# Substitutions in a minibinder against a phage single-stranded DNA-binding protein

The target is a single-stranded DNA-binding protein from an uncultured Caudovirales phage.

Target sequence: MLNHVTLIGRLVADPESKQTTTGKSVCNIRIAVDRKGREKETDFFSCTAFGQTGDALATYATKGRLVAIVGKIQLDNYTDKEGVKKQSIKIIVDQWTLLDSRKEQDDQTLPPPNPRPAGQIKVDDIDDPFAD

Starting binder: SSKEIEEEFKERAKSLMIMGSEILSMVPDMSEENALNARNFIANVFRSDADEAEKHGFEKEARIFRNMRTYFMKRFDEAMEEARKKKAKQ

Backbone model:
């Protein structure tokens, strides 16, 4: 059985960090992910990271940072005190990394003047991962 | 069924290939620290998926993930070396 999601997006706000009654870390973030299709829309995903993963996320991620996330979808169905059925959707973060180098304010080492985006790395350059 | 699980791993592998390629394309604009972190992230994602597939007896799918990991590790190393050469040339 598979429940697996990958996202690349930007933090909408700084991480919210808290602890459970047993002292376990919980980190909540919300990320904005632009749709690629013909509709230029942005989706917002609520993500939760636990333990050391959450601690590191809360420490190093800040509003506006570009992040890659691998995790799973969790759906929580509940009935509120008024009897209305509701659903909560969140991404449980298994692994993450920051992709945005703009938050690094290192004036000690100046980058080369206008390096070309050498990111013309074609998908065609990879061997078919499904080949035996 | 086994065929359904195989197709699910295949779709996951395709999604991870796209994410890995997207991140790889950003390497020239990353600091060396961020590029190393991105490399380690990709390595760990494919290793985790290969181990999960193997644990459930999906040997073909485990091999696909390991091949993808090897490919990306090579491509990251090449992109980082290329970025270092540009810096030294400038």
């Amino acid at each position: 059985m598979l429940n697996h999601v990958t996202l690349i997006g930007r933090l909408v706000a700084d991480p919210e960090s808290k602890q459970t009654t047993t002292g376990k870390s919980v980190c909540n973030i919300r990320i904005a992910v632009d749709r690629k299709g013909r509709e230029k829309e942005t989706d917002f995903f609520s993500c939760t990271a636990f333990g050391q993963t959450g601690d590191a996320l809360a420490t190093y991620a800040t509003k506006g940072r570009l992040v890659a996330i691998v995790g799973k979808i969790q759906l929580d169905n509940y009935t509120d005190k008024e009897g209305v059925k509701k659903q909560s959707i969140k991404i449980i973060v298994d692994q993450w990394t920051l992709l945005d180098s703009r938050k690094e304010q290192d004036d000690q080492t100046l980058p080369p003047p206008n390096p070309r985006p050498a990111g013309q790395i074609k998908v065609d350059d990879i061997d078919d991962p499904f080949a035996d | 069924s086994s065929k359904e699980i195989e197709e699910e791993f295949k779709e996951r592998a395709k999604s991870l290939m796209i994410m890995g390629s997207e991140i790889l394309s950003m390497v020239p604009d990353m600091s060396e620290e961020n590029a190393l972190n991105a490399r380690n992230f990709i390595a760990n994602v494919f290793r985790s998926d290969a181990d999960e597939a193997e644990k459930h007896g999906f040997e073909k799918e485990a091999r696909i993930f390991r091949n993808m990991r090897t490919y990306f590790m090579k491509r990251f190393d090449e992109a980082m070396e290329e970025a270092r050469k540009k810096k030294a040339k400038q």

All structures and binding effects here are model predictions, so experiments might show something different.

## Round 1: F41L and E52Q

If F41L and E52Q are applied to the binder, predicted binding goes down. Phe41, on helix 2, lies across the target's strand residues Ala68, Val70, Gln95, Trp96 and Thr97. The smaller leucine no longer reaches Ala68 or Val70, and the binder shifts, losing contacts with Ile126 and Phe130 in the target's tail. Position 52 makes no lasting contact either way, so the missing ring is the likelier cause.

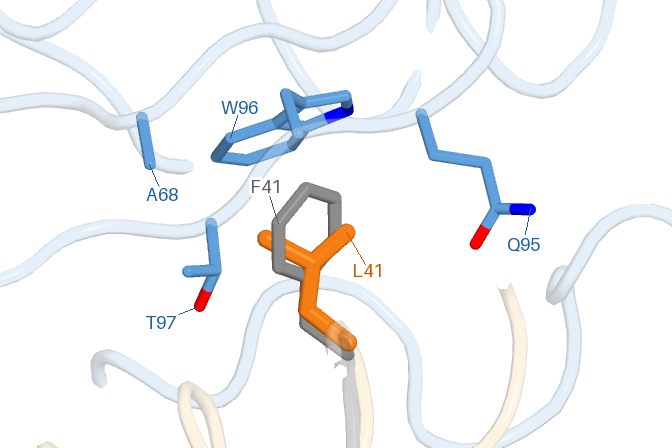
F41L with the old binder overlaid on the new pose, showing the old side chain in gray, the new one in orange and target residues Ala68, Gln95, Trp96 and Thr97 in blue. Here and below, any dashes link polar atoms that lie close in one sampled model; some don't hold up in repeat predictions, and the text doesn't count them.

## Round 2: E8W and F41H

With E8W and F41H installed, the design is predicted to be a far inferior binder. The model cannot place it reliably, so there are no new contacts to read. Bulky tryptophan replaces the helix 1 glutamate that rests against target Leu2, while histidine brings a polar ring to the largely nonpolar patch under Phe41. Either could be responsible.

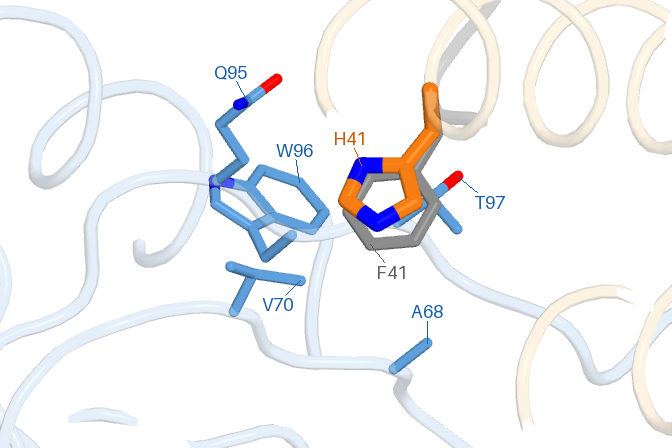
F41H overlaid on the earlier pose, with target Ala68, Val70 and Gln95 to Thr97.

## Round 3: E8V and R12F

E8V and R12F on the binder: predicted binding far down against the running best, still the starting design. Again no dependable pose emerges. Glu8 and Arg12 sit a turn apart on helix 1, touching target Leu2 and His4 respectively. Replacing both with hydrophobic residues may suit this partly polar edge poorly, and valine is also less comfortable in a helix.

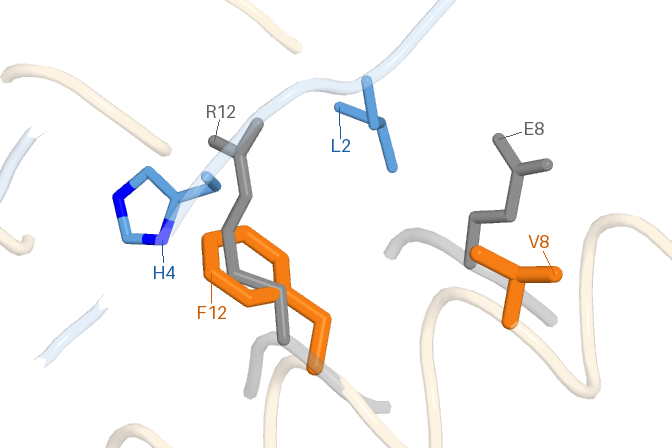
E8V and R12F overlaid on the earlier pose, beside target Leu2 and His4.

## Round 4: F41N

Per the model, F41N probably lowers affinity for the target sharply, and the binder's placement becomes uncertain. This substitution comes alone, so it shows directly that position 41 matters. A short, polar amide presumably cannot replace the broad nonpolar face that phenylalanine lays over target Ala68, Val70 and the neighbouring strand.

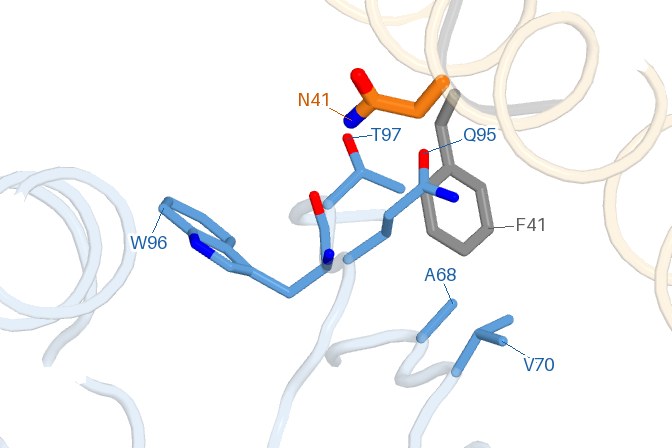
F41N overlaid on the earlier pose, with target Ala68, Val70 and Gln95 to Thr97.

## Round 5: M30L

The M30L variant, modelled in complex with the target, is seemingly a weaker binder. Met30, in the loop after helix 1, rests on target Leu99, whereas leucine only grazes it in an altered pose. Both side chains are hydrophobic, which suggests that methionine's longer, unbranched reach is what counts here.

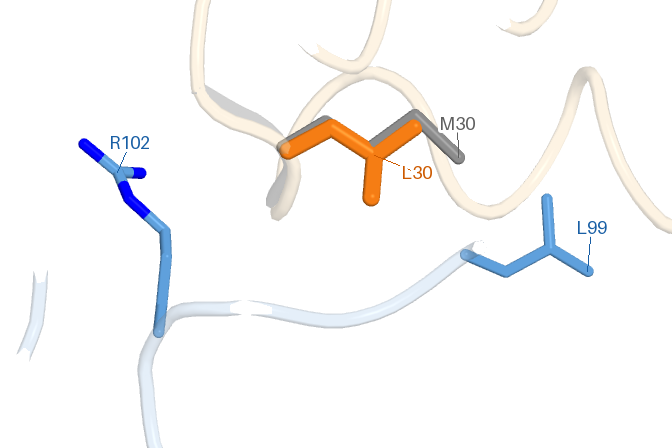
M30L with the old binder overlaid on the new pose, near target Leu99 and Arg102.

## Round 6: R12F

On this prediction, R12F makes binding weaker. Phenylalanine keeps arginine's contact with target His4 and adds Leu2, but the binder moves: its Leu16 leaves His4, and its Lys10 and Ala13 leave Phe130. The ring may be gaining contact at its neighbours' expense. The drop is milder than in round 3, implying that E8V adds harm of its own there.

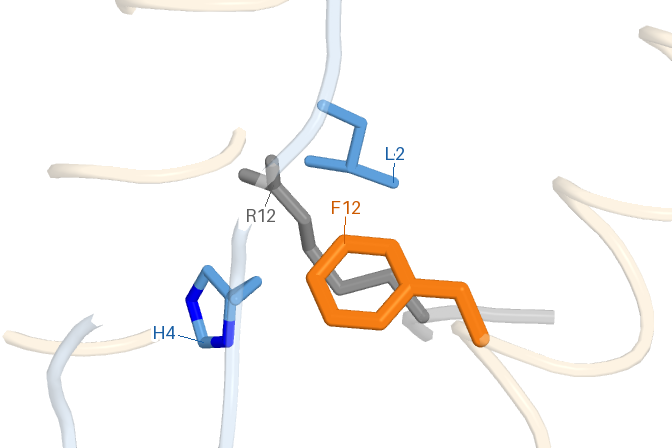
R12F beside target Leu2 and His4.

## Round 7: Y71L

If Y71L is applied to the binder, predicted binding stays about flat. Tyr71 on helix 3 leans on target Ile126, a contact that leucine does not maintain. As the pose adjusts, binder Glu8 hydrogen-bonds to the backbone of target Met1 and binder Asn34 meets Asp100, while binder Met26 loses Leu66. The tyrosine contact appears dispensable, or at least easily offset. The starting design remains the running best.

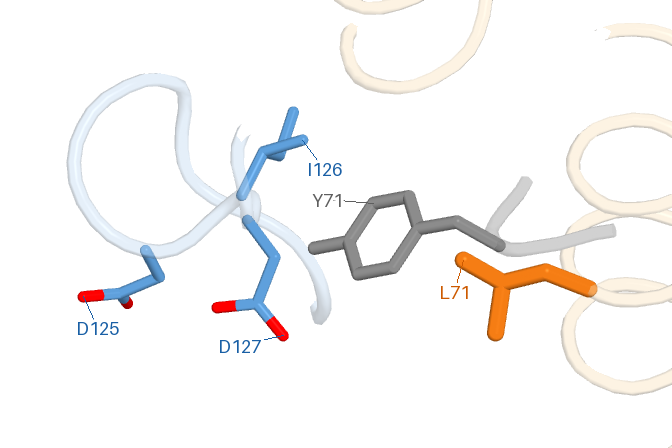
Y71L near target Asp125, Ile126 and Asp127.

## Round 8: E8F and Q90H

With E8F and Q90H installed, the design is computed to be a far inferior binder. Phe8 touches target Leu2 just as glutamate does, and position 90, at the binder's end, has no steady contact before or after. The pose moves, but the contacts do not explain so large a fall. Still, each variant so far that puts a hydrophobic residue at position 8 fares badly.

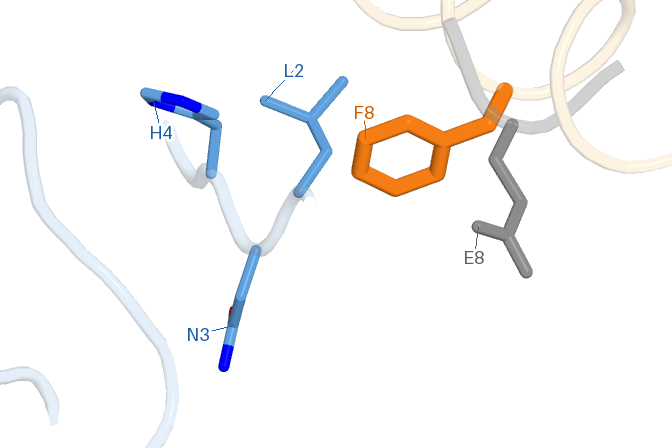
E8F beside target Leu2, Asn3 and His4.

## Round 9: F41Y and K87A

F41Y and K87A on the binder: predicted binding far down against the running best. Tyrosine keeps most of phenylalanine's partners but trades packing against target Val70 for a hydrogen bond to its backbone. The binder shifts and loses contacts with target Ile126 and Phe130. Position 87 stays off the interface, so the hydroxyl is the likelier culprit, perhaps because it crowds a site that already fits the bare ring.

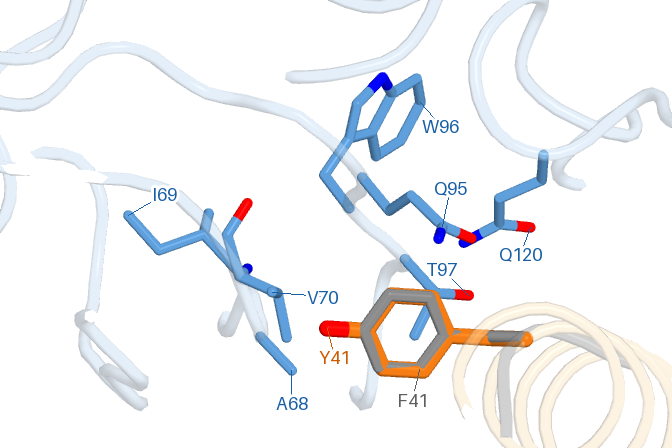
F41Y with the old binder overlaid on the new pose, among target Ala68 to Val70, Gln95 to Thr97 and Gln120.

## Round 10: R12Q and M73I

Per the model, R12Q with M73I probably boosts affinity for the target, and this pair becomes the running best. Gln12 touches both target Leu2 and His4, where arginine touches only His4. On helix 3, Ile73 meets target Ile126, which Met73 does not steadily reach.

Phe12 also reaches Leu2, so that contact alone cannot explain the gain. A slim, neutral, polar side chain may fit better, or the isoleucine may help; the two cannot be separated. Binder Lys10 and Ala13 lose Phe130, and binder Met17 loses Ile126. These same tail contacts vanish in rounds 1 and 9, so their loss need not be damaging.

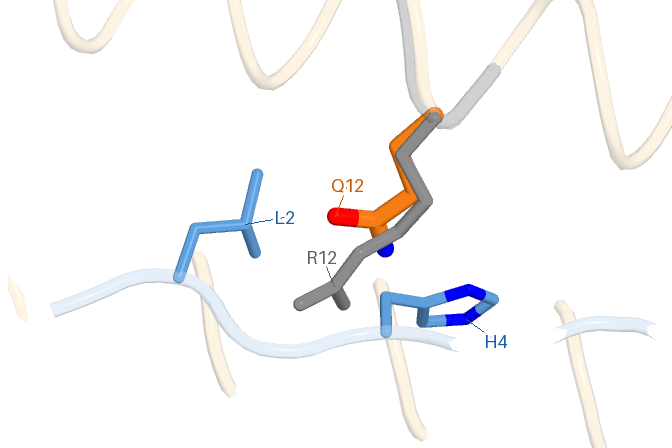
R12Q with the old binder overlaid on the new pose, beside target Leu2 and His4.

## Round 11: N44H and F58M

The variant adding N44H and F58M, modelled in complex with the target, is seemingly a weaker binder than the new running best. On helix 2, Asn44 touches target Ile121, while histidine meets Gln95 instead. Loop position 58 has no regular target partner in either form. The change of partner could be costly, or removing Phe58 could loosen the binder's own fold.

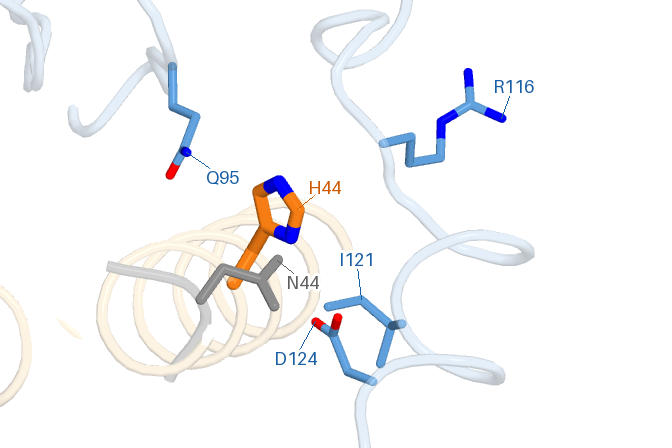
N44H among target Gln95, Arg116, Ile121 and Asp124.

## Round 12: V45A and N67D

On this prediction, V45A with N67D makes binding essentially no different, and neither is kept. Val45 on helix 2 sits against target Val70 and Gln95, which the shorter alanine hardly reaches. On helix 3, Asp67 gives up asparagine's faint contact with target Asp132, as like charges might. Binder Met19 loses Val70, but binder Phe41 gains Ile69 and Phe9 gains Leu2, so the repositioning may compensate.

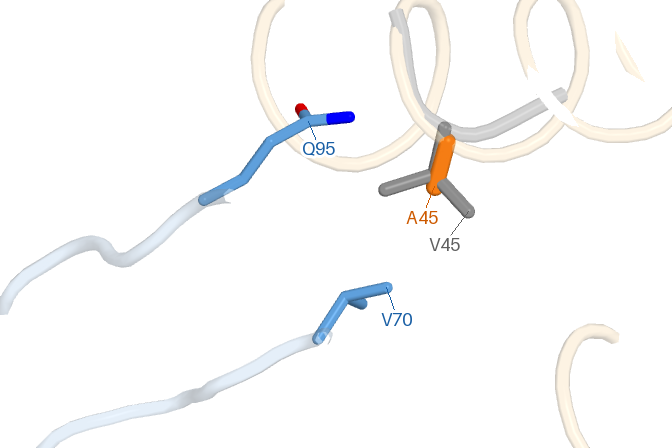
V45A with the old binder overlaid on the new pose, beside target Val70 and Gln95.

## Round 13: N34T

If N34T is applied to the binder, predicted binding goes up, and the substitution joins R12Q and M73I in the running best. Asn34, early in helix 2, hydrogen-bonds to the backbone of target Asp100. With the pose adjusted, threonine lies against Leu99 instead. Its methyl group plausibly adds to the nonpolar cover around that leucine, which may be worth more than a hydrogen bond that water can also supply.

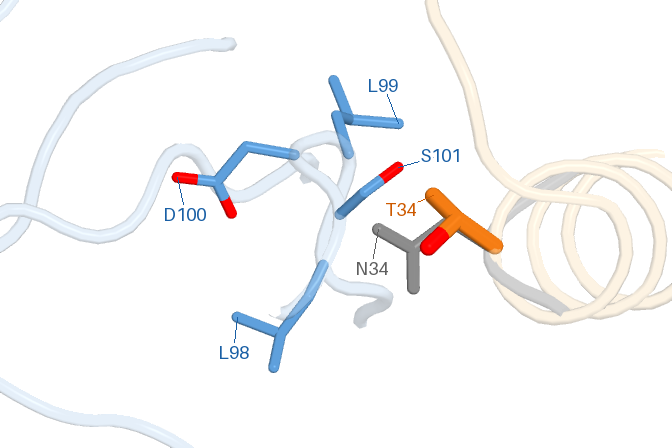
N34T with the old binder overlaid on the new pose, along target Leu98 to Ser101.

## Round 14: E11M and Y71F

With E11M and Y71F installed, the design is expected to be an inferior binder. Neither position holds a steady target contact in the running best or the variant, so any effect is probably indirect. The binder settles differently, bringing its Met19 against target Leu7 but breaking the hydrogen bond from its Asp49 to target His4. That broken bond may account for the decline.

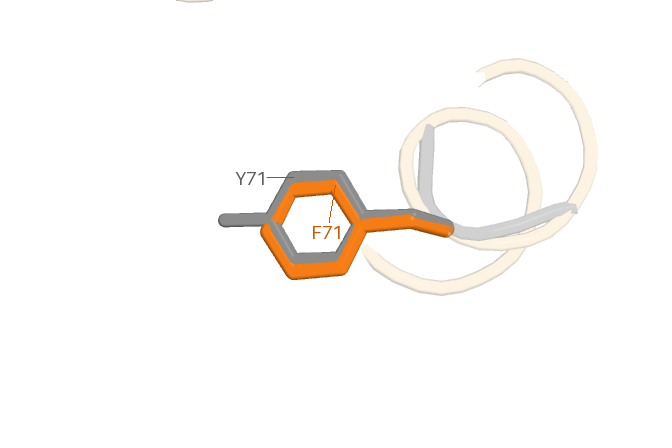
Y71F with the old binder overlaid on the new pose, with no target residue close enough to draw.

## Round 15: Q12Y and L36V

Q12Y and L36V on the binder: predicted binding down against the running best. Tyr12 keeps target Leu2 and His4 and adds a hydrogen bond to His4, but binder Leu16 and Asp49 both lose their hold on that histidine. This echoes Phe12, suggesting that a ring here displaces other partners of His4. Position 36 on helix 2 makes no contact, though valine could weaken the helix.

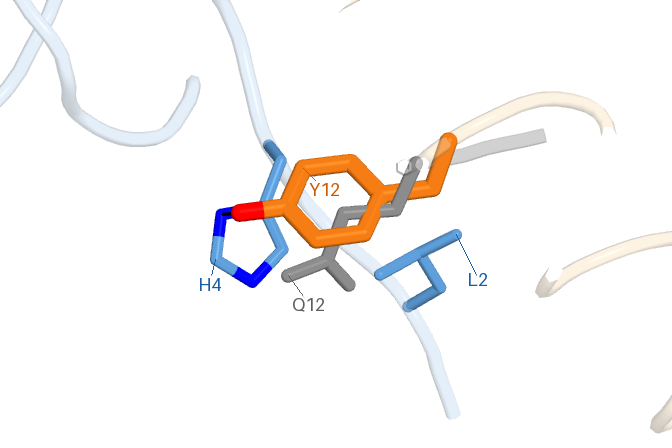
Q12Y with the old binder overlaid on the new pose, beside target Leu2 and His4.

## Round 16: L36R

Per the model, L36R probably does not alter affinity for the target appreciably, and it is not carried forward. Neither leucine nor arginine engages the target, although the pose moves. Tolerance of so different a side chain fits a position that faces away from the interface.

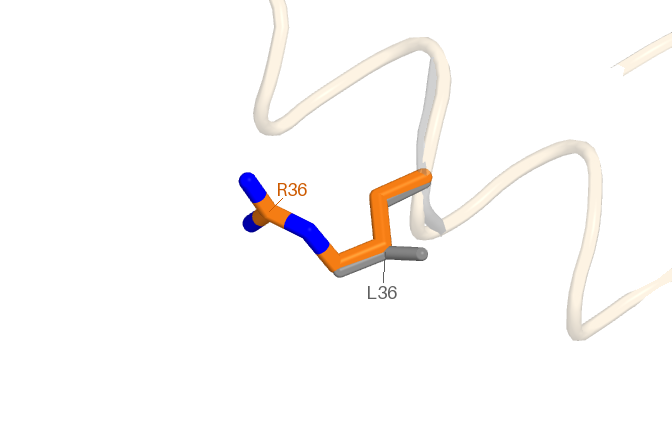
L36R with the old binder overlaid on the new pose, with no target residue close enough to draw.

## The final design

The best design overall carries R12Q, N34T and M73I. It is predicted to bind far better than the start, with a confidently modelled interface.

Final binder: SSKEIEEEFKEQAKSLMIMGSEILSMVPDMSEETALNARNFIANVFRSDADEAEKHGFEKEARIFRNMRTYFIKRFDEAMEEARKKKAKQ

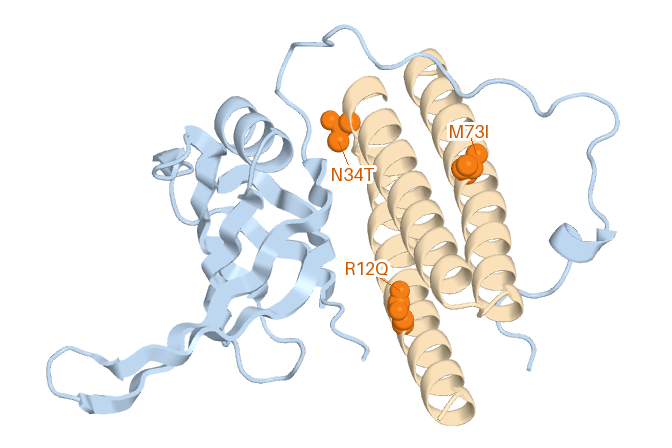
The final complex, with the target in pale blue, the binder in pale orange and the side chains that differ from the start as orange spheres.

## What this target wants from a binder

The predictions favor a nonpolar surface laid across the target's strands. Binder Phe41 anchors it over Ala68, Val70 and Gln95 to Thr97, and every variant with a smaller, more polar or hydroxyl-bearing replacement does worse. Binder Met19, on target Thr6, Ile8 and Val70, extends this surface but is untested, while Val45 seems to tolerate trimming.

Around target Leu99, the model favors close nonpolar packing from binder Ile23, Met26, Met30 and Thr34. Methionine is preferred to leucine at 30, and threonine to asparagine at 34.

Near target Leu2 and His4, the favored designs keep polar Glu8 and Gln12, leaving room for binder Leu16 and Asp49 to engage the histidine. Hydrophobic residues at 8 and aromatic rings at 12 are best avoided, though most of that evidence comes from paired substitutions.

The target's tail seems less demanding. Binder Ile64 and Met68 stay on Pro129, but contacts with Phe130 and Ile126, including that of Ile73, do not persist in the final model. Throughout, the predictions favor a new contact or hydrogen bond only when the surrounding fit can accommodate it.